Client: How does a binder grip a sheet whose exposed hydrophobic patch is ringed by acidic side chains? My target is a cytosolic protein from Bacillales.

Target: MSIFRQLANRYKKQCETNEKHPDPELATRYYRTNTAQMMQTIEELFKADQNVNILSISKEHGEIAAEIKKDKSCFAIVTVVTVKPFETAVDINMSTEQSSPAGVHPILKREVLSIYEKINKRHDFLGSARNADK

Starting minibinder: GSSYRAAVLGLFITRLKALARAQPDDEEVARLYEEAKEEGERDLDRAIESVLRRAREPDRELFRDLADRPRPGESSLAEEVREVIRRAQ

Predicted complex (target, then binder):
């Protein structure tokens, strides 16, 4: 990655989690549950939050799309994939078209982490991608 | 509108990740994922076109509906997002 892009990362309007994310807080998180239960949990969490409007649920693709209107208006996609019995990965993509003077990416990251913290209260957190290797 | 572009970008990146996850040992797919993600953050239409050109035939279908997506108009964001997701199935 070019140094120019590293300097621009703070202003990115998209924040994703993935298996090899350089920020350990944004590594894919794993839970001891299955896709159906996790999808239900996420739907319940989103319906309980007045700032969240569910746009679409695709059980076939393990996808929940929602609009979140808090500090910024964000589009969230939560992806749920069971990789082994009782080992389910949850990825979150958060994006916005809005800006912030200090960069919007930290705001997006805060929203991603907020979702994960709510999930952690409902399901057994097995670890992030680095810790789930066991 | 601007919220619609953010939603389509999010869907695009999600579909790239699904493609990469389905083919974890394919270095060309891994390169496509990283390059298309970076380009999509700069120019979404160009990135989608590039993926359609570079991806193999079965994989192209994940992205064709994003290329043919409804343009911003009279529909609500929710209806536009549902339509894109429905078409990608």
């Amino acid at each position: 990655m070019s140094i120019f892009r590293q300097l621009a990362n703070r202003y990115k309007k998209q924040c994703e989690t993935n298996e090899k994310h350089p920020d350990p807080e944004l590594a894919t998180r794993y839970y001891r549950t299955n896709t159906a239960q996790m999808m239900q949990t996420i739907e319940e969490l989103f319906k309980a939050d007045q700032n969240v409007n569910i746009l679409s649920i695709s059980k076939e693709h393990g996808e929940i799309a929602a609009e979140i209107k808090k500090d910024k208006s964000c589009f969230a996609i939560v992806t749920v994939v069971t990789v082994k019995p009782f080992e389910t990965a949850v990825d979150i993509n958060m994006s916005t078209e809005q800006s912030s003077p200090a960069g919007v990416h930290p705001i997006l990251k805060r929203e991603v982490l907020s979702i994960y913290e709510k999930i952690n209260k409902r399901h057994d957190f097995l670890g992030s991608a680095r810790n789930a290797d066991k | 509108g601007s919220s619609y572009r953010a939603a389509v970008l999010g869907l695009f990146i999600t579909r790239l990740k699904a493609l990469a996850r389905a083919q974890p040992d394919d270095e060309e797919v891994a390169r496509l994922y990283e390059e298309a993600k970076e380009e999509g953050e700069r120019d979404l239409d160009r990135a989608i076109e590039s993926v359609l050109r570079r991806a193999r035939e079965p994989d192209r279908e994940l992205f064709r509906d994003l290329a043919d997506r409804p343009r911003p108009g009279e529909s609500s964001l929710a209806e536009e997002v549902r339509e894109v997701i429905r078409r990608a199935q």

Consultant: It has to cover the patch while accommodating the charges. This 89-residue binder lays helix 1 across the target's Phe75 and Ile77, with basic side chains reaching target Glu16, Glu63 and Asp91. All structures and binding outcomes here are computed predictions, not measurements.

Client: What does R5K/G10N/I85K do?

Consultant: It underperforms the start in silico, with no reliable pose. Binder Arg5 rests against target Glu97, while Ile85 only grazes the sheet. Binder Gly10 lies over target Phe75 and Ile77, where asparagine may lack room, though the three swaps can't be separated.

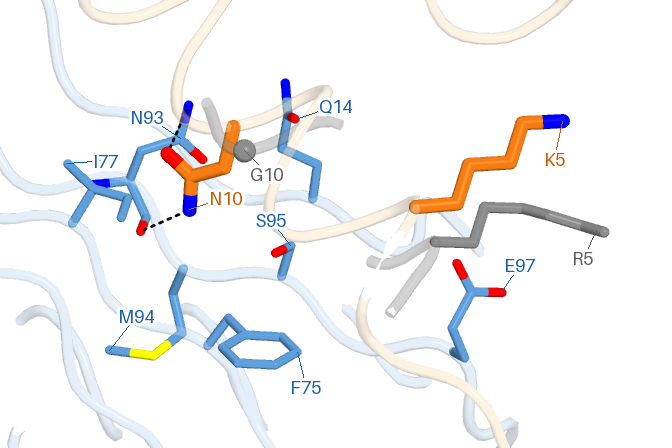
G10N and R5K near target Phe75, Ile77 and Glu97, with old side chains gray, new ones orange and target residues blue. In every panel, a dashed line is a polar contact in that particular model; the description keeps to bonds found in a majority of the models.

Client: And R5H/I13T/V81M?

Consultant: It ties by the score, so the start remains the incumbent. Binder His5 lets go of target Glu97, Thr13 loses target Gln14, and Met81 keeps target Phe75 but not Leu55. New contacts, including a hydrogen bond from binder Lys17 to target Asn18, may compensate.

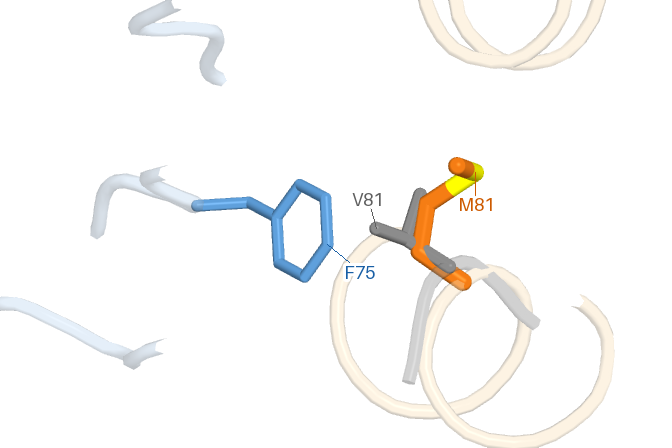
V81M beside target Phe75, with the old binder laid onto the new pose.

Client: How about A6T/R15Y/R42M?

Consultant: This mutant is far inferior by the score, and its placement is uncertain. Binder Ala6 hydrogen-bonds through its backbone to target Ser95 and Glu97, a close approach that branched threonine might obstruct. Tyrosine cannot reproduce binder Arg15's salt bridge to target Glu63. Binder Arg42 has no lasting contact to lose.

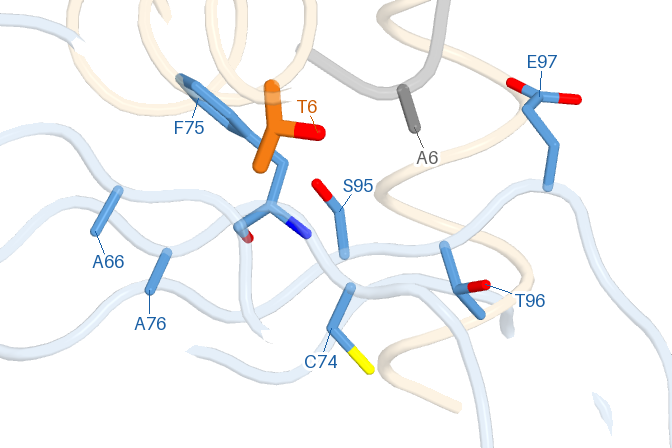
A6T near target Phe75, Ser95 and Glu97, laid onto the earlier pose.

Client: What happens with S2H/G10V/V81I?

Consultant: It underperforms heavily in silico, without a dependable pose. Binder Ser2 is peripheral, and Val81 touches target Leu55 and Phe75. Both polar and hydrophobic replacements for binder Gly10 now appear in losing mutants, suggesting a shortage of space.

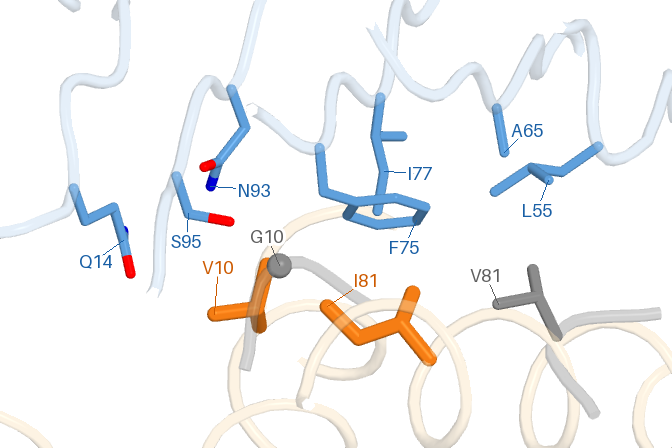
G10V and V81I with target Leu55, Phe75 and Ile77.

Client: And E57R/P58R/E79P?

Consultant: It outperforms the start in silico and becomes the incumbent. These positions in helices 3 and 4 make no steady target contact before or after. Elsewhere, binder Tyr33 gains a hydrogen bond to target Asn18, and binder Glu41 one to target Lys13's backbone. A more positive binder may suit this acidic site, but direct contacts don't explain the gain.

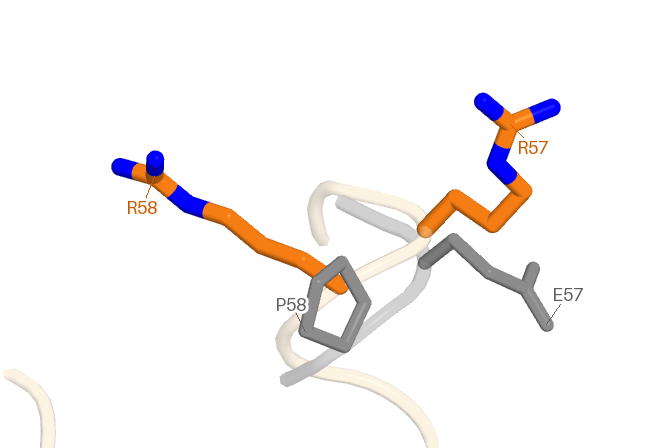
E57R and P58R, with no target residue close enough to draw.

Client: What about A6F/Y33I/Q89N on that background?

Consultant: By the score it is far inferior, with no trustworthy pose. Phenylalanine probably crowds binder Ala6's spot against target Ser95 and Thr96. Isoleucine cannot supply binder Tyr33's hydrogen bonds to target Glu16 and Asn18, and binder Gln89, which touches target Ser58, is shortened.

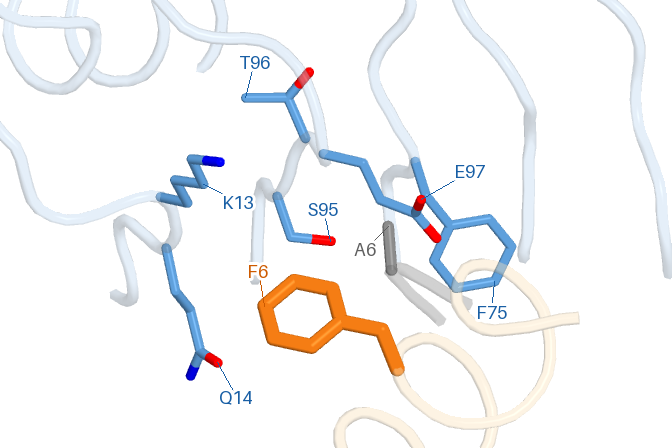
A6F among target Phe75, Ser95, Thr96 and Glu97.

Client: How does L9F/K17L/E38L fare?

Consultant: It greatly underperforms in silico and cannot be placed reliably. Binder Leu9 and Glu38 only brush the target, but Lys17 pairs with target Glu16 and hydrogen-bonds to target Thr17's backbone. Leucine's side chain can do neither, making that swap the likeliest cause.

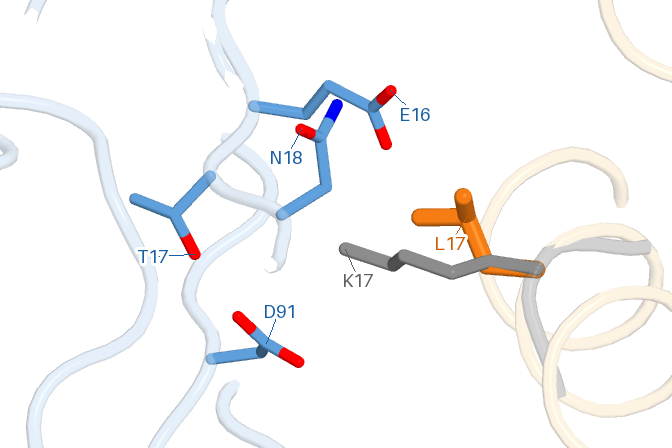
K17L near target Glu16, Thr17 and Asp91, laid onto the earlier pose.

Client: And Y4R/A7E/I13A?

Consultant: Far inferior by the score, with the pose unresolved. Binder Ala7 sits on target Phe75, where burying a carboxylate should be costly. Trimming binder Ile13 may also sacrifice packing against target Gln14. Binder Tyr4 has no steady contact in this incumbent.

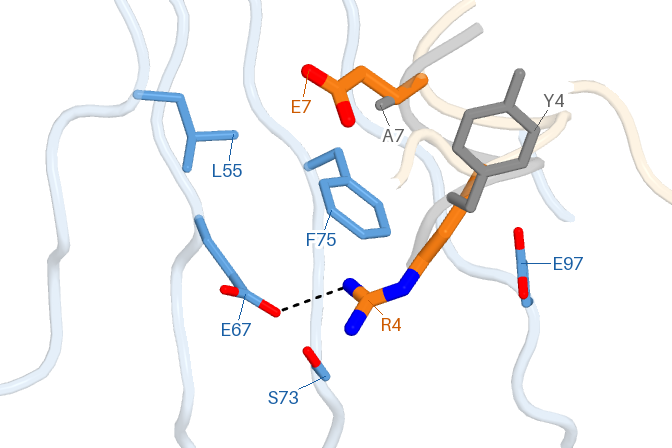
A7E and Y4R near target Leu55, Glu67 and Phe75.

Client: What comes of A6F/E41R/R82E?

Consultant: It underperforms by a wide margin in silico, leaving no credible pose. Bulk at binder position 6 is again suspect, but two charge reversals accompany it. Binder Glu41 hydrogen-bonds to the backbone of target Lys13 and Gln14, a role arginine is unlikely to copy, and binder Arg82 leans on target Leu55.

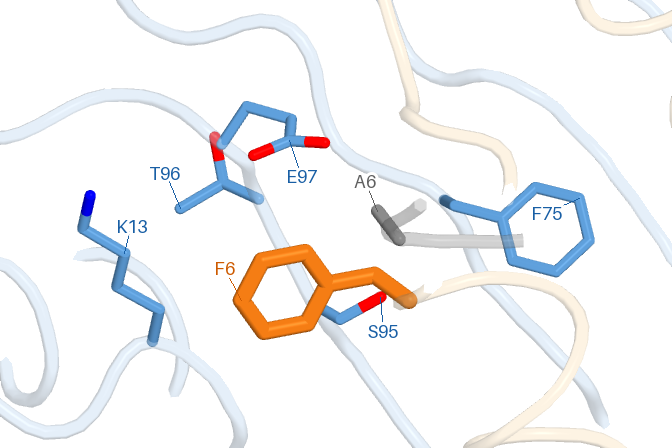
A6F beside target Lys13, Phe75 and Ser95.

Client: What about S2P/A7L/Q89E?

Consultant: This mutant is far superior by the score and takes over as incumbent. Binder Leu7 reaches target Ile77 as well as Phe75, plausibly covering more hydrophobic surface. The pose shifts, bringing binder Tyr4 onto target Phe75 and giving binder Arg15 a hydrogen bond to target His61. Binder position 2 stays free, and 89 leaves target Ser58. No swap earns sole credit.

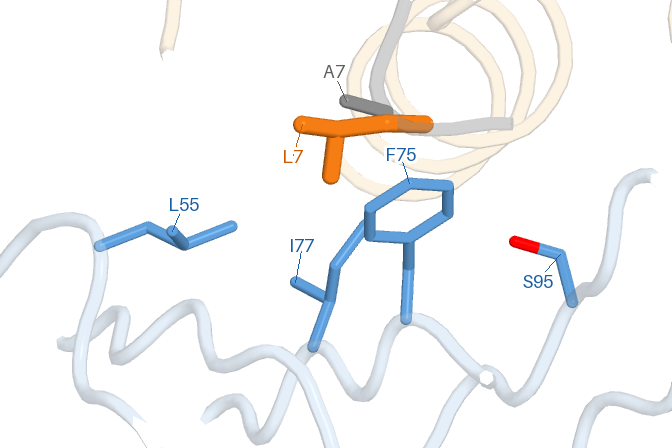
A7L with target Leu55, Phe75 and Ile77.

Client: And P2S/L7A/F12L?

Consultant: It outperforms the incumbent in silico and replaces it. Binder Ala7 gives up target Ile77 but keeps Phe75, so leucine there is dispensable. Binder Tyr4 gains a hydrogen bond to target Glu67, and binder Arg15 adds packing against target Glu63. Binder positions 2 and 12 make no steady target contact, so any benefit from Leu12 is presumably indirect, perhaps through the seating of helix 1.

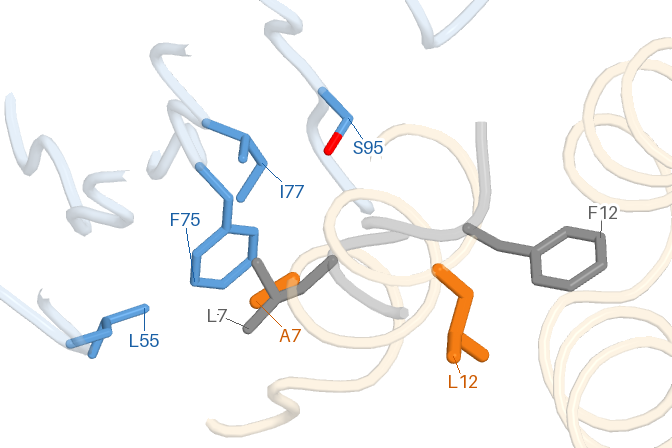
L7A and F12L, with target Phe75 and Ile77.

Client: How does A7T/L11Y/Y33F compare?

Consultant: It is far inferior by the score. Binder Thr7 keeps target Phe75, while the larger Tyr11 trades target Ala65 for Glu63 and Phe75. Binder Phe33 lacks the hydroxyl for bonding to target Glu16. The pose moves, and binder Tyr4 loses target Leu55 and Glu67, which new contacts at target Gln14 apparently don't repay.

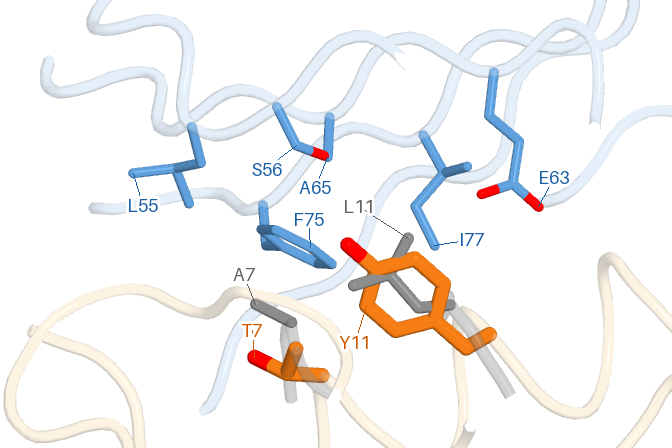
L11Y and A7T near target Glu63, Ala65, Phe75 and Ile77.

Client: What does A6H/T14S/L44K give?

Consultant: In silico it underperforms badly. Binder His6 touches more target residues than alanine but loses the backbone hydrogen bond to target Glu97. Binder Ser14, lacking threonine's methyl, exchanges packing against target Ile77 for a hydrogen bond to target Thr79. Binder Lys44 leaves target Glu97, and Tyr4 loses target Glu67 and Phe75. Added contacts need not mean better fit.

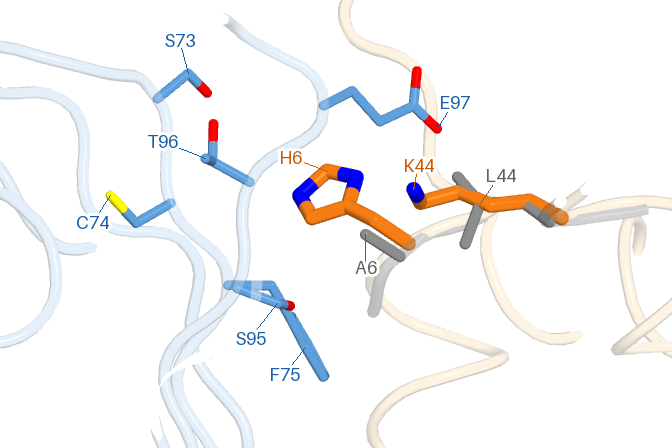
A6H and L44K near target Phe75, Ser95 and Glu97.

Client: And S3K/R15H/K17I?

Consultant: That mutant is far inferior by the score and has no settled pose. In the incumbent, Ser3 hydrogen-bonds to target Glu97, while Arg15 and Lys17 form salt bridges with target Glu63 and Asp91. Mostly neutral histidine and nonpolar isoleucine would probably leave those two acids unpaired.

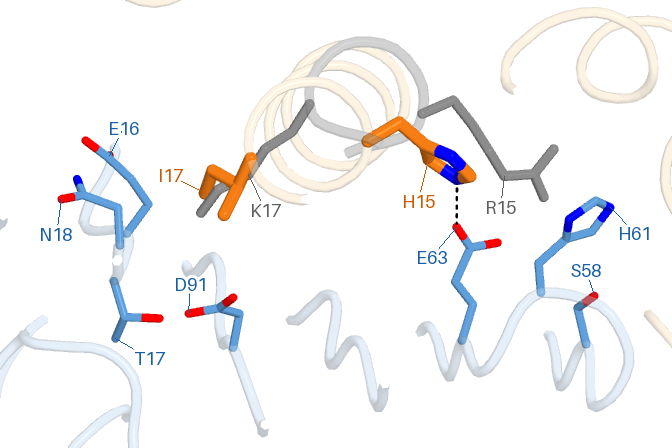
R15H and K17I with target Thr17, His61, Glu63 and Asp91.

Client: How about Y4R/A7I/K37S?

Consultant: It strongly underperforms in silico. Binder Arg4 forms a salt bridge with target Glu67 but loses tyrosine's contact with target Leu55. Binder Ser37 forfeits lysine's salt bridge to target Glu16. Binder Ile7 reaches target Phe75 and Ile77, as leucine does, so touching both is evidently no guarantee.

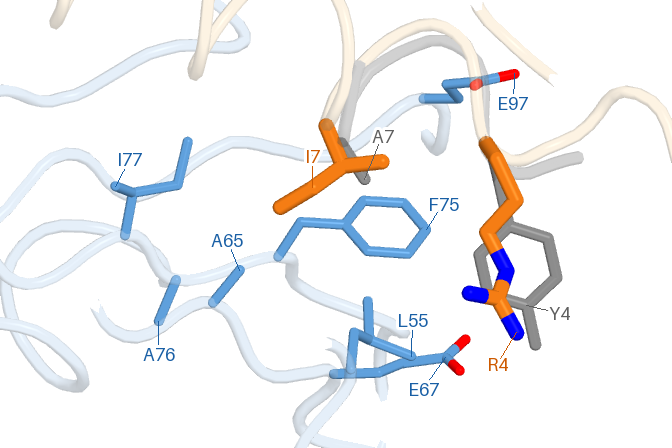
Y4R and A7I near target Leu55, Glu67, Phe75 and Ile77.

Client: What happens with R15Y/S76I/A78S?

Consultant: By the score it is greatly inferior. Binder Tyr15 loses target His61 and Glu63, and the pose shifts. In the binder's loop, Ile76 finds target Phe75 but drops serine's hydrogen bond to target Ile57's backbone, while Ser78 loses alanine's backbone pairing with target Leu55. That hold on the strand may matter too.

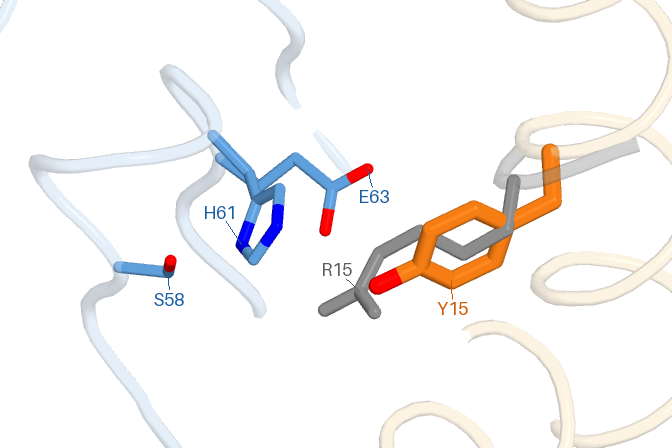
R15Y beside target Ser58, His61 and Glu63.

Client: And R15L/E41D/A78L?

Consultant: It underperforms severely in silico, with no convincing placement. Leucine removes binder Arg15's charge and adds bulk where binder Ala78 meets target Leu55. Binder Asp41 keeps its charge but, one carbon shorter, may not reach the backbone of target Lys13 and Gln14.

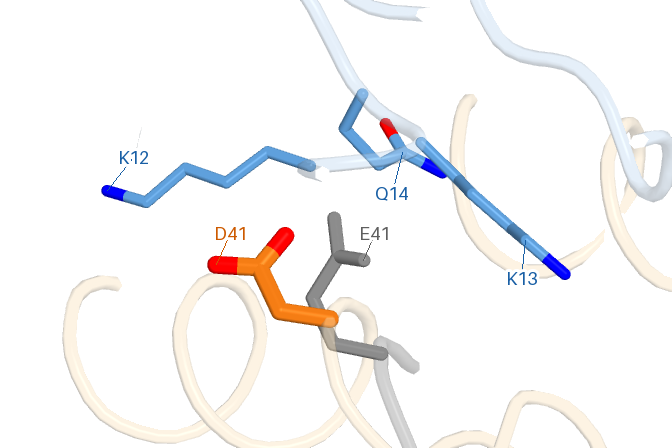
E41D with target Lys12, Lys13 and Gln14.

Client: What about R5S/Y33I/A55L?

Consultant: It is far inferior by the score. Binder Ser5 retains the backbone hydrogen bond to target Glu97 but loses the salt bridge, and binder Ile33 loses target Glu16. Binder position 55 stays out of contact. Binder Ser3 and Lys17 also shed polar contacts, suggesting a wider loosening.

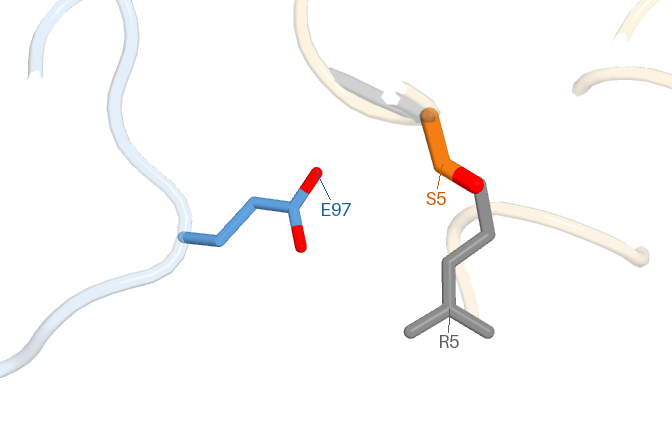
R5S beside target Glu97.

Client: Which design is best overall?

Consultant: The one carrying F12L/E57R/P58R/E79P/Q89E, which far outperforms the start in silico and has a confidently predicted interface. None of those residues steadily contacts the target, so their effect appears indirect.

Final sequence: GSSYRAAVLGLLITRLKALARAQPDDEEVARLYEEAKEEGERDLDRAIESVLRRARRRDRELFRDLADRPRPGESSLAPEVREVIRRAE

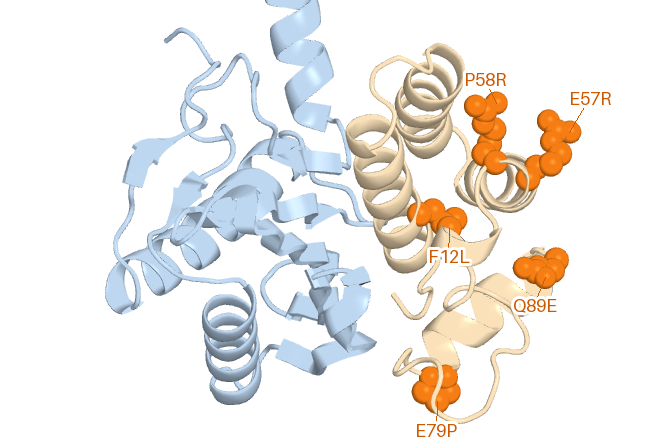
The final complex, with the target pale blue, the binder pale orange and side chains that differ from the start as orange spheres.

Client: So what does this target want?

Consultant: The predictions favor a close-fitting center with polar anchors around it, although grouped swaps make each assignment an inference. On the binder, that means small Ala6 and Gly10, alanine or leucine at 7, and Tyr4, Leu11, Thr14 and Val81 covering target Leu55, Phe75 and Ile77.

Around the rim, they favor basic binder residues at 5, 15, 17 and 37, facing target Glu97, Glu63, Asp91 and Glu16 respectively, though histidine at 5 appears tolerated. Binder Tyr33 offers its hydroxyl to target Glu16, while binder Glu41, Ser76 and Ala78 hydrogen-bond to the target's backbone.

They disfavor bulk at binder positions 6 and 10, an acid against target Phe75, and trading the rim's salt bridges or hydrogen bonds for hydrophobic side chains.